# Nanobody substitutions against a DUF3791 protein

The target is a DUF3791 domain-containing protein from Oscillospiraceae.

Target sequence: MDAFEYSESDVLYTQLSLFQKFMKRHSLDKMTALQLFEENEVFEILSDCCESVQLDGDGEILNDIDALLRNNGVTIE

Starting nanobody, numbered sequentially along the chain: QVQLQESGGGLVQPGGSLRLSCAASGLTSIFYTISWYRQAPGKERELVATTGSSGSRPQYADSVKGRFTISRDNAKNTVSLQMNSLKPEDTAVYYCNLIQFKGGKDEEYWGQGTQVTVSS

Every structure and every effect on binding described here comes from computation, not from an experiment.

## The CDR contacts with target E41, I45 and L68

Round 1: What happens when the nanobody takes S54K in CDR2 and F101V in CDR3?

Result: The variant is a poorer predicted binder than its parent, the starting design. In the parent, S54 hydrogen-bonds to target E41 and E44, while F101 rests against target A67, L68 and N71. The variant cannot be placed reliably. Lysine could suit those glutamates, but valine offers less surface than phenylalanine, and the paired substitutions leave the cause open.

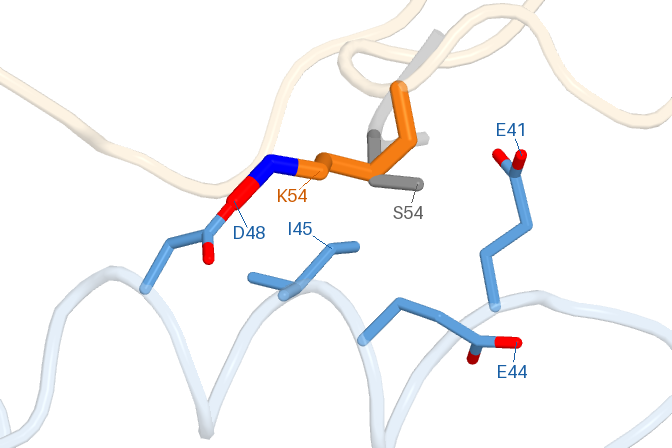
S54K near target E41, E44, I45 and D48, with the old side chain in gray, the new one in orange and target residues in blue. Here and below, any dashes link polar atoms that lie close in one sampled model; the text follows the consensus of the predictions, so the two can differ.

Round 2: How does F31Q in CDR1 fare?

Result: It makes a far poorer predicted binder. The parent's F31 sits against target I45, I61, D64 and I65, a largely hydrophobic patch. With glutamine there, no dependable binding geometry emerges, probably because a polar amide is a poor replacement for a nonpolar ring among isoleucines.

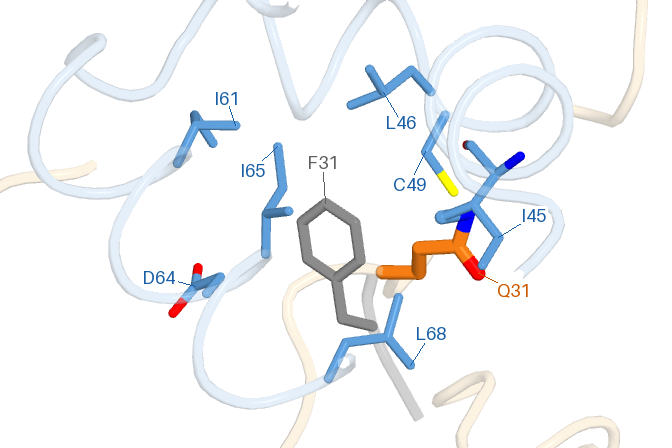
F31Q with target I45, I61, D64, I65 and their neighbors.

Round 3: What does F101P do in CDR3?

Result: This is a much poorer predicted binder than the parent, and its position on the target is uncertain. Proline removes the aromatic ring that covers target A67, L68 and N71, and it also constrains the loop's backbone. Either could account for the drop.

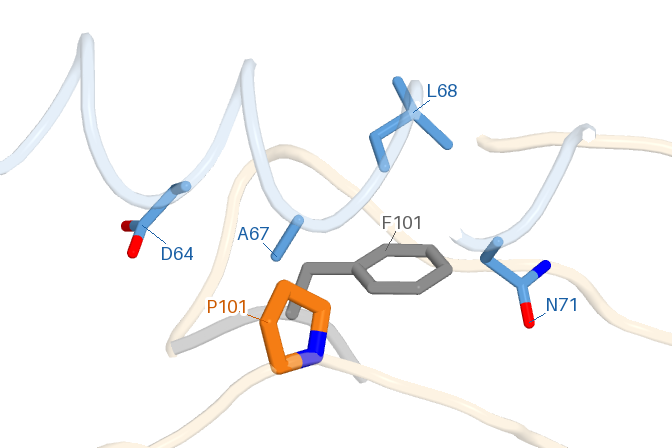
F101P laid onto the parent's pose, beside target D64, A67, L68 and N71.

## The CDR3 loop

Round 4: What is the effect of G103D?

Result: Predicted binding is essentially unchanged, and the parent stays. The nanobody's G103 hydrogen-bonds to target D64 through its backbone, and aspartate keeps that bond. Because the contact needs no side chain, it can plausibly survive even a negative charge next to an acidic partner.

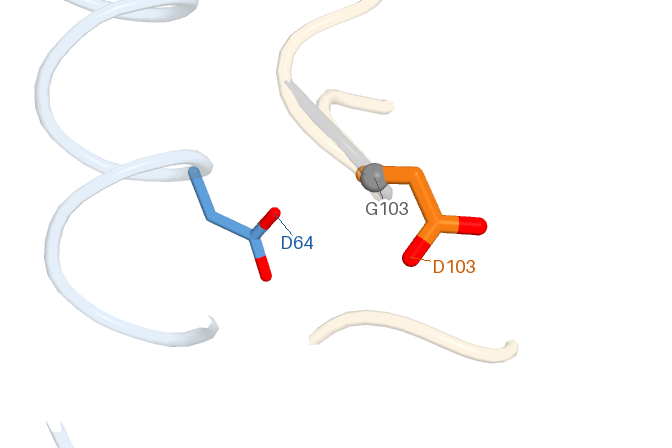
G103D beside target D64.

Round 5: And D106N, further along the loop?

Result: The variant is a better predicted binder and becomes the parent. The nanobody's D106 only grazes target N71, whereas N106 forms a hydrogen bond with it. Asparagine is about the same size but can donate hydrogen bonds as well as accept them. Shedding a negative charge may also help against this acidic target.

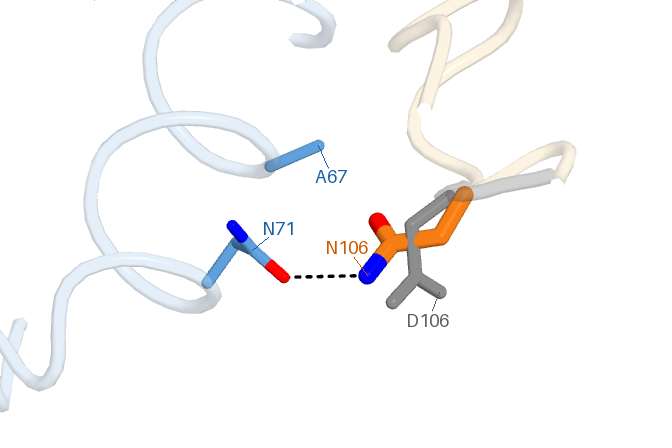
D106N with target A67 and N71.

Round 6: How does the loop respond to G104Y?

Result: A poorer predicted binder comes out. The backbone hydrogen bond from G104 to target D64 gives way to tyrosine lying against target N63. Elsewhere, the nanobody's S53 loses its hydrogen bonds to target N40 and N72, and its K102 loses a salt bridge to target D56. Such scattered losses suggest that the nanobody shifts on the surface.

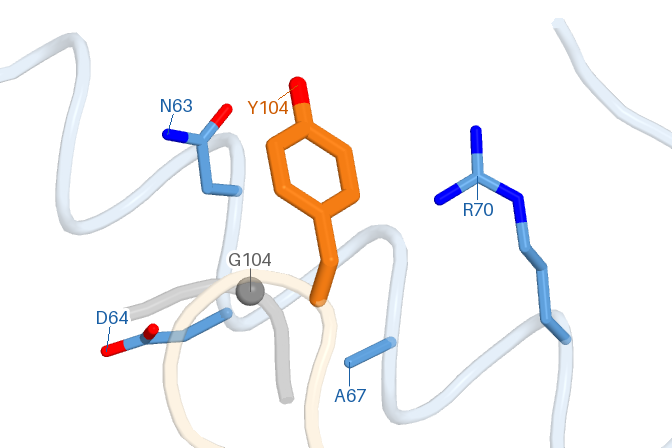
G104Y among target N63, D64, A67 and R70.

Round 7: What about G104S at the same position?

Result: It too is a poorer predicted binder than the parent. Serine holds no lasting contact with the target. The nanobody's K102 gains a salt bridge to target D64, but its S53 again loses both bonds and its R57 loses a salt bridge to target E38. With small and large side chains both unfavorable, the loop probably relies on the backbone freedom of glycine.

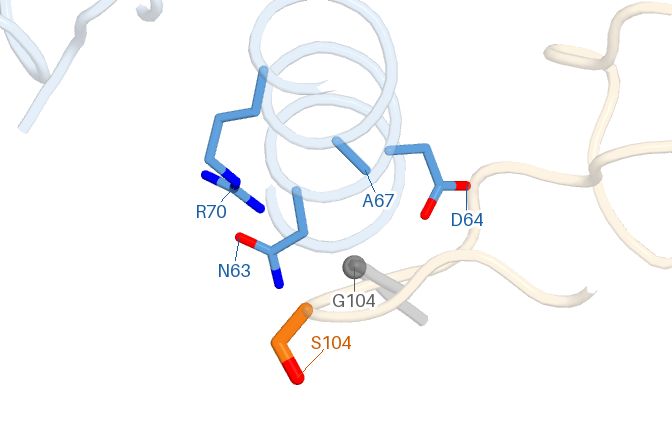
G104S among target N63, D64, A67 and R70.

## CDR1 and CDR2

Round 8: What comes of S29Y in CDR1?

Result: The design becomes a far poorer predicted binder. The parent's S29 makes only marginal contact with target D64, yet the tyrosine variant has no trustworthy placement. Lost contacts do not explain this. The ring may crowd the interface or disturb the nanobody's neighboring I30 and F31, which both lie against the target.

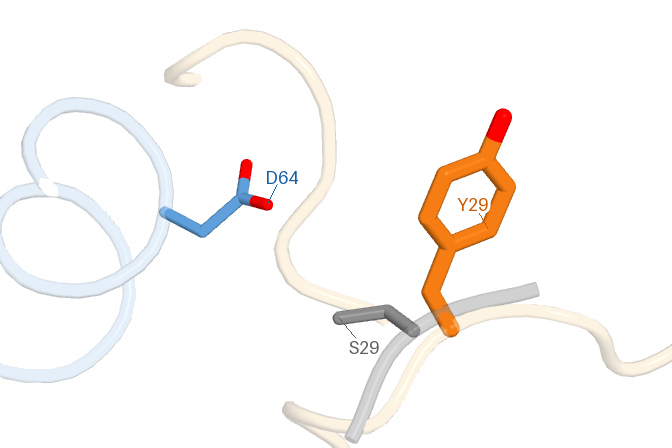
S29Y near target D64.

Round 9: How do F31H in CDR1 and S56N in CDR2 perform together?

Result: The pair gives a much poorer predicted binder, without a well-defined complex. In the parent, F31 covers the target's isoleucine patch and S56 hydrogen-bonds to target E41. Histidine keeps a ring but makes it smaller and more polar. Round 2 makes that a likely culprit, although S56N cannot be cleared.

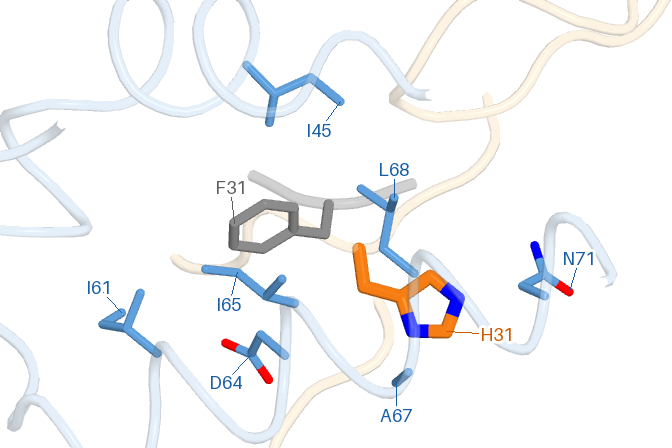
F31H with target I45, I61, D64, I65 and their neighbors.

Round 10: What does G52L bring to CDR2?

Result: This variant is a better predicted binder and takes over as the parent. G52 hardly reaches target E41, while leucine settles against it. The nanobody's F31 adds contact with target L46, and its S54 with target E44, though its S53 gives up contacts with target N40, E41 and L68. Leucine probably fills vacant space, since even glutamate has a nonpolar stretch to lean on.

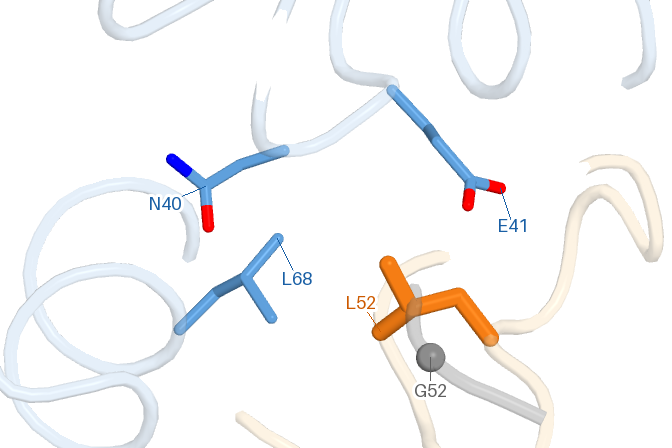
G52L with target N40, E41 and L68.

## Around target D56 and D64

Round 11: How does S29N in CDR1 compare with the parent?

Result: It is a poorer predicted binder. Asparagine turns serine's faint contact with target D64 into a hydrogen bond. The nanobody's G104 backbone also bonds to D64, and its F31 and L52 reach target L68. However, its K102 loses the salt bridge to target D56, which may outweigh those gains.

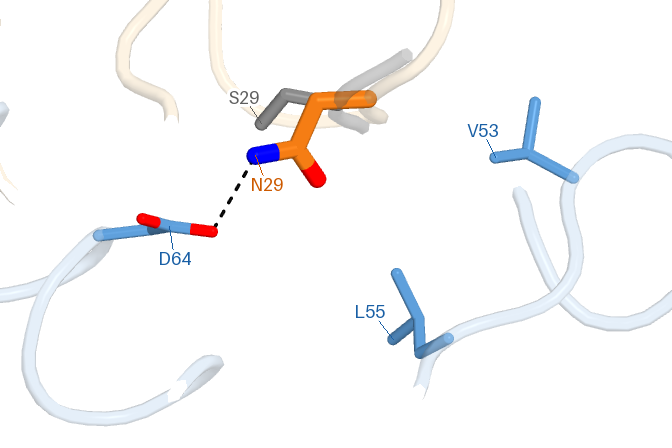
S29N with target V53, L55 and D64.

Round 12: What follows from K102P in CDR3?

Result: The substitution yields a poorer predicted binder. Proline cannot make lysine's salt bridge to target D56 and merely brushes target D64. The nanobody's N106 also loses its bond to target N71, while its R57 gains contact with target E39 and its G104 backbone bonds to D64. The missing charge and a stiffer loop are both plausible causes.

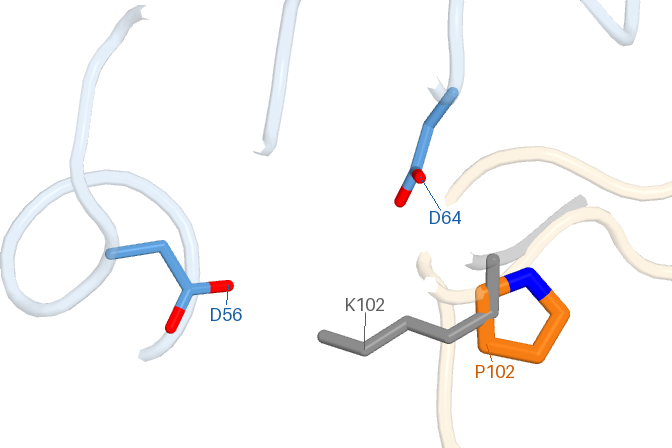
K102P with target D56 and D64.

Round 13: What if S29T in CDR1 is combined with K102R in CDR3?

Result: Together they make a poorer predicted binder. Threonine hydrogen-bonds to target D64, which serine scarcely meets, and arginine extends lysine's pairing with target D56 to E60 and D64 as well. These contacts look favorable and do not explain the outcome, and neither substitution can be singled out. Still, every variant that enlarges the nanobody's S29 falls short of its parent.

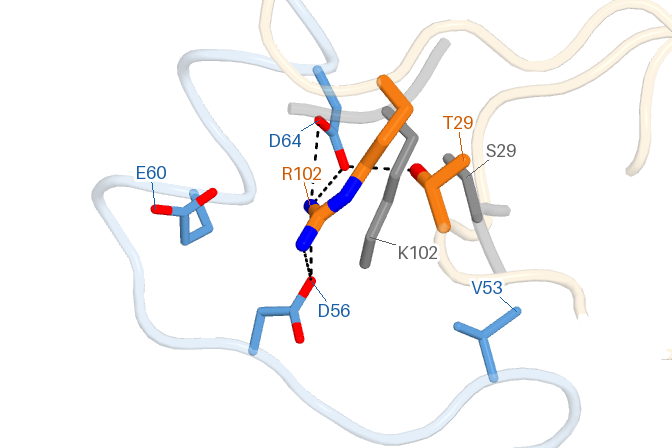
K102R and S29T with target V53, D56, E60 and D64.

## The target's E41 region and N63–N72 helix

Round 14: Where do S54W in CDR2 and F101R in CDR3 leave the design?

Result: They leave it a far poorer predicted binder, with no reliable pose. In the parent, S54 hydrogen-bonds to target E41 and touches E44, and F101 covers target A67, L68 and N71. Tryptophan puts great bulk in a small polar site, while arginine brings charge to a partly nonpolar one. Either or both could be responsible.

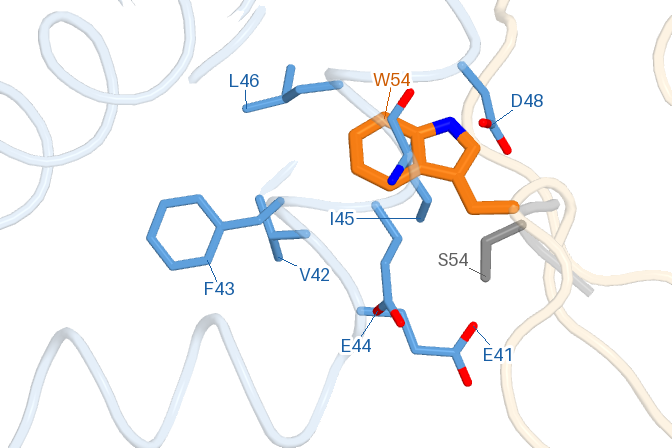
S54W laid onto the parent's pose, near target E41, E44, I45, D48 and their neighbors.

Round 15: What does G103L do in CDR3?

Result: The variant is a poorer predicted binder. Leucine lies against target N63, D66 and A67, but glycine's backbone bond to target D64 disappears. The nanobody's K102 switches from target D56 to D64, its S29 bonds to D64, and its F31 reaches target L68. Aspartate kept the backbone bond and was neutral in round 4, so the cost here probably comes from repositioning the loop.

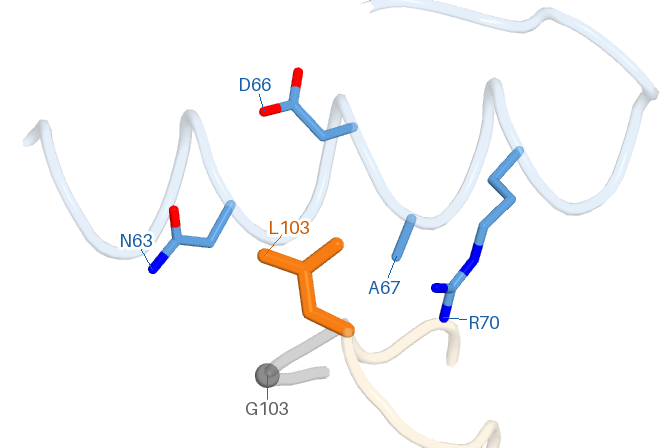
G103L with the parent laid onto the new pose, beside target N63, D66, A67 and R70.

Round 16: What is the outcome of T33K in CDR1 with S56L in CDR2?

Result: The combination is a better predicted binder, and both substitutions pass into the new parent. T33 has no consistent target contact, whereas the longer lysine hydrogen-bonds to target N71 and N72. Leucine replaces the S56 hydrogen bond to target E41 with a backbone bond, and nestles against target E41 and E44.

The nanobody's F31 also gains target L68, and its framework R72 forms a salt bridge with target D48, although its N106 loses the bond to target N71. Added reach and nonpolar contact could both help, but neither substitution is tested alone.

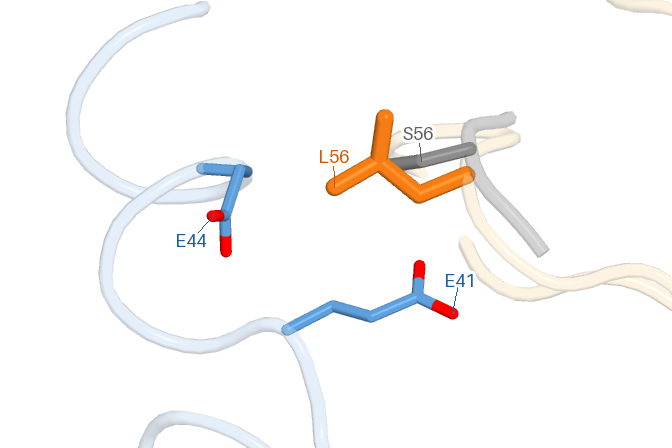
S56L with target E41 and E44.

Round 17: How does F101Y in CDR3 fare?

Result: Tyrosine makes a poorer predicted binder. It keeps phenylalanine's contacts with target A67, L68 and N71 and adds a hydrogen bond to N71. The nanobody's N106 now touches N71 too, but its K33 loses its bond there. Tyrosine may be competing with lysine for the same partner, so the new bond amounts to an unfavorable trade.

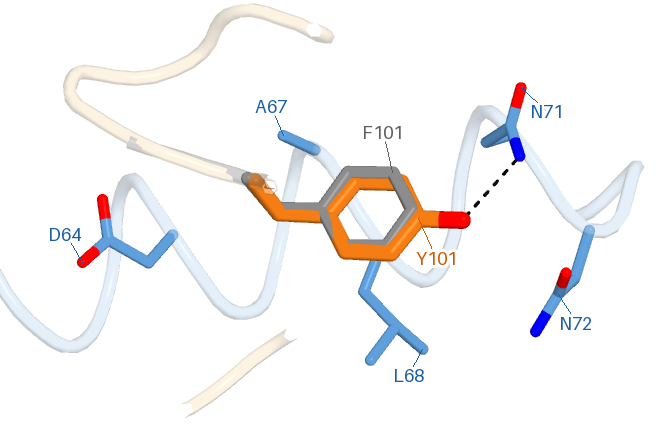
F101Y with target D64, A67, L68, N71 and N72.

## The whole interface

The best design comes from round 16 and carries T33K, G52L, S56L and D106N. It is a far better predicted binder than the starting nanobody, with moderate confidence in its modelled interface.

Its sequence: QVQLQESGGGLVQPGGSLRLSCAASGLTSIFYKISWYRQAPGKERELVATTLSSGLRPQYADSVKGRFTISRDNAKNTVSLQMNSLKPEDTAVYYCNLIQFKGGKNEEYWGQGTQVTVSS

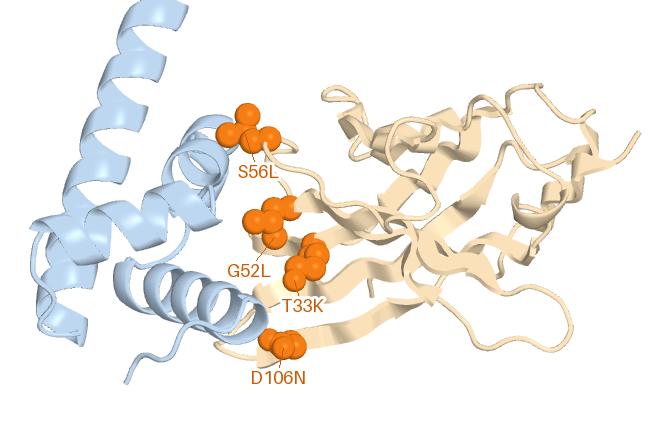
The final complex, with the target in pale blue, the nanobody in pale orange and the side chains that differ from the start as orange spheres.

Against this target, the predictions favor a hydrophobic center. The nanobody's I30 and F31 cover the patch around target I45, L46, I61 and I65, and its F101 covers target A67, L68 and N71. Phenylalanine is preferred at both 31 and 101 over every replacement tried, though several come with a second substitution.

Around target E41 and E44, the favored arrangement is leucine at nanobody position 52, a small hydrogen-bonding serine at 54, and the R57 bonds to target E38 and E41. L56 and K33, the latter reaching target N71 and N72, are supported as a pair. The nanobody's K102 and R72 supply positive charges for target D56 and D48. Neutral asparagine is preferred to aspartate at 106, although its hydrogen bond does not persist in the best design.

The predictions argue against enlarging the nanobody's S29, replacing G104, putting proline at 101 or 102, or disrupting the backbone bond from position 103 to target D64. They favor judging each new contact by what it displaces, since several variants gain a hydrogen bond and are still poorer predicted binders.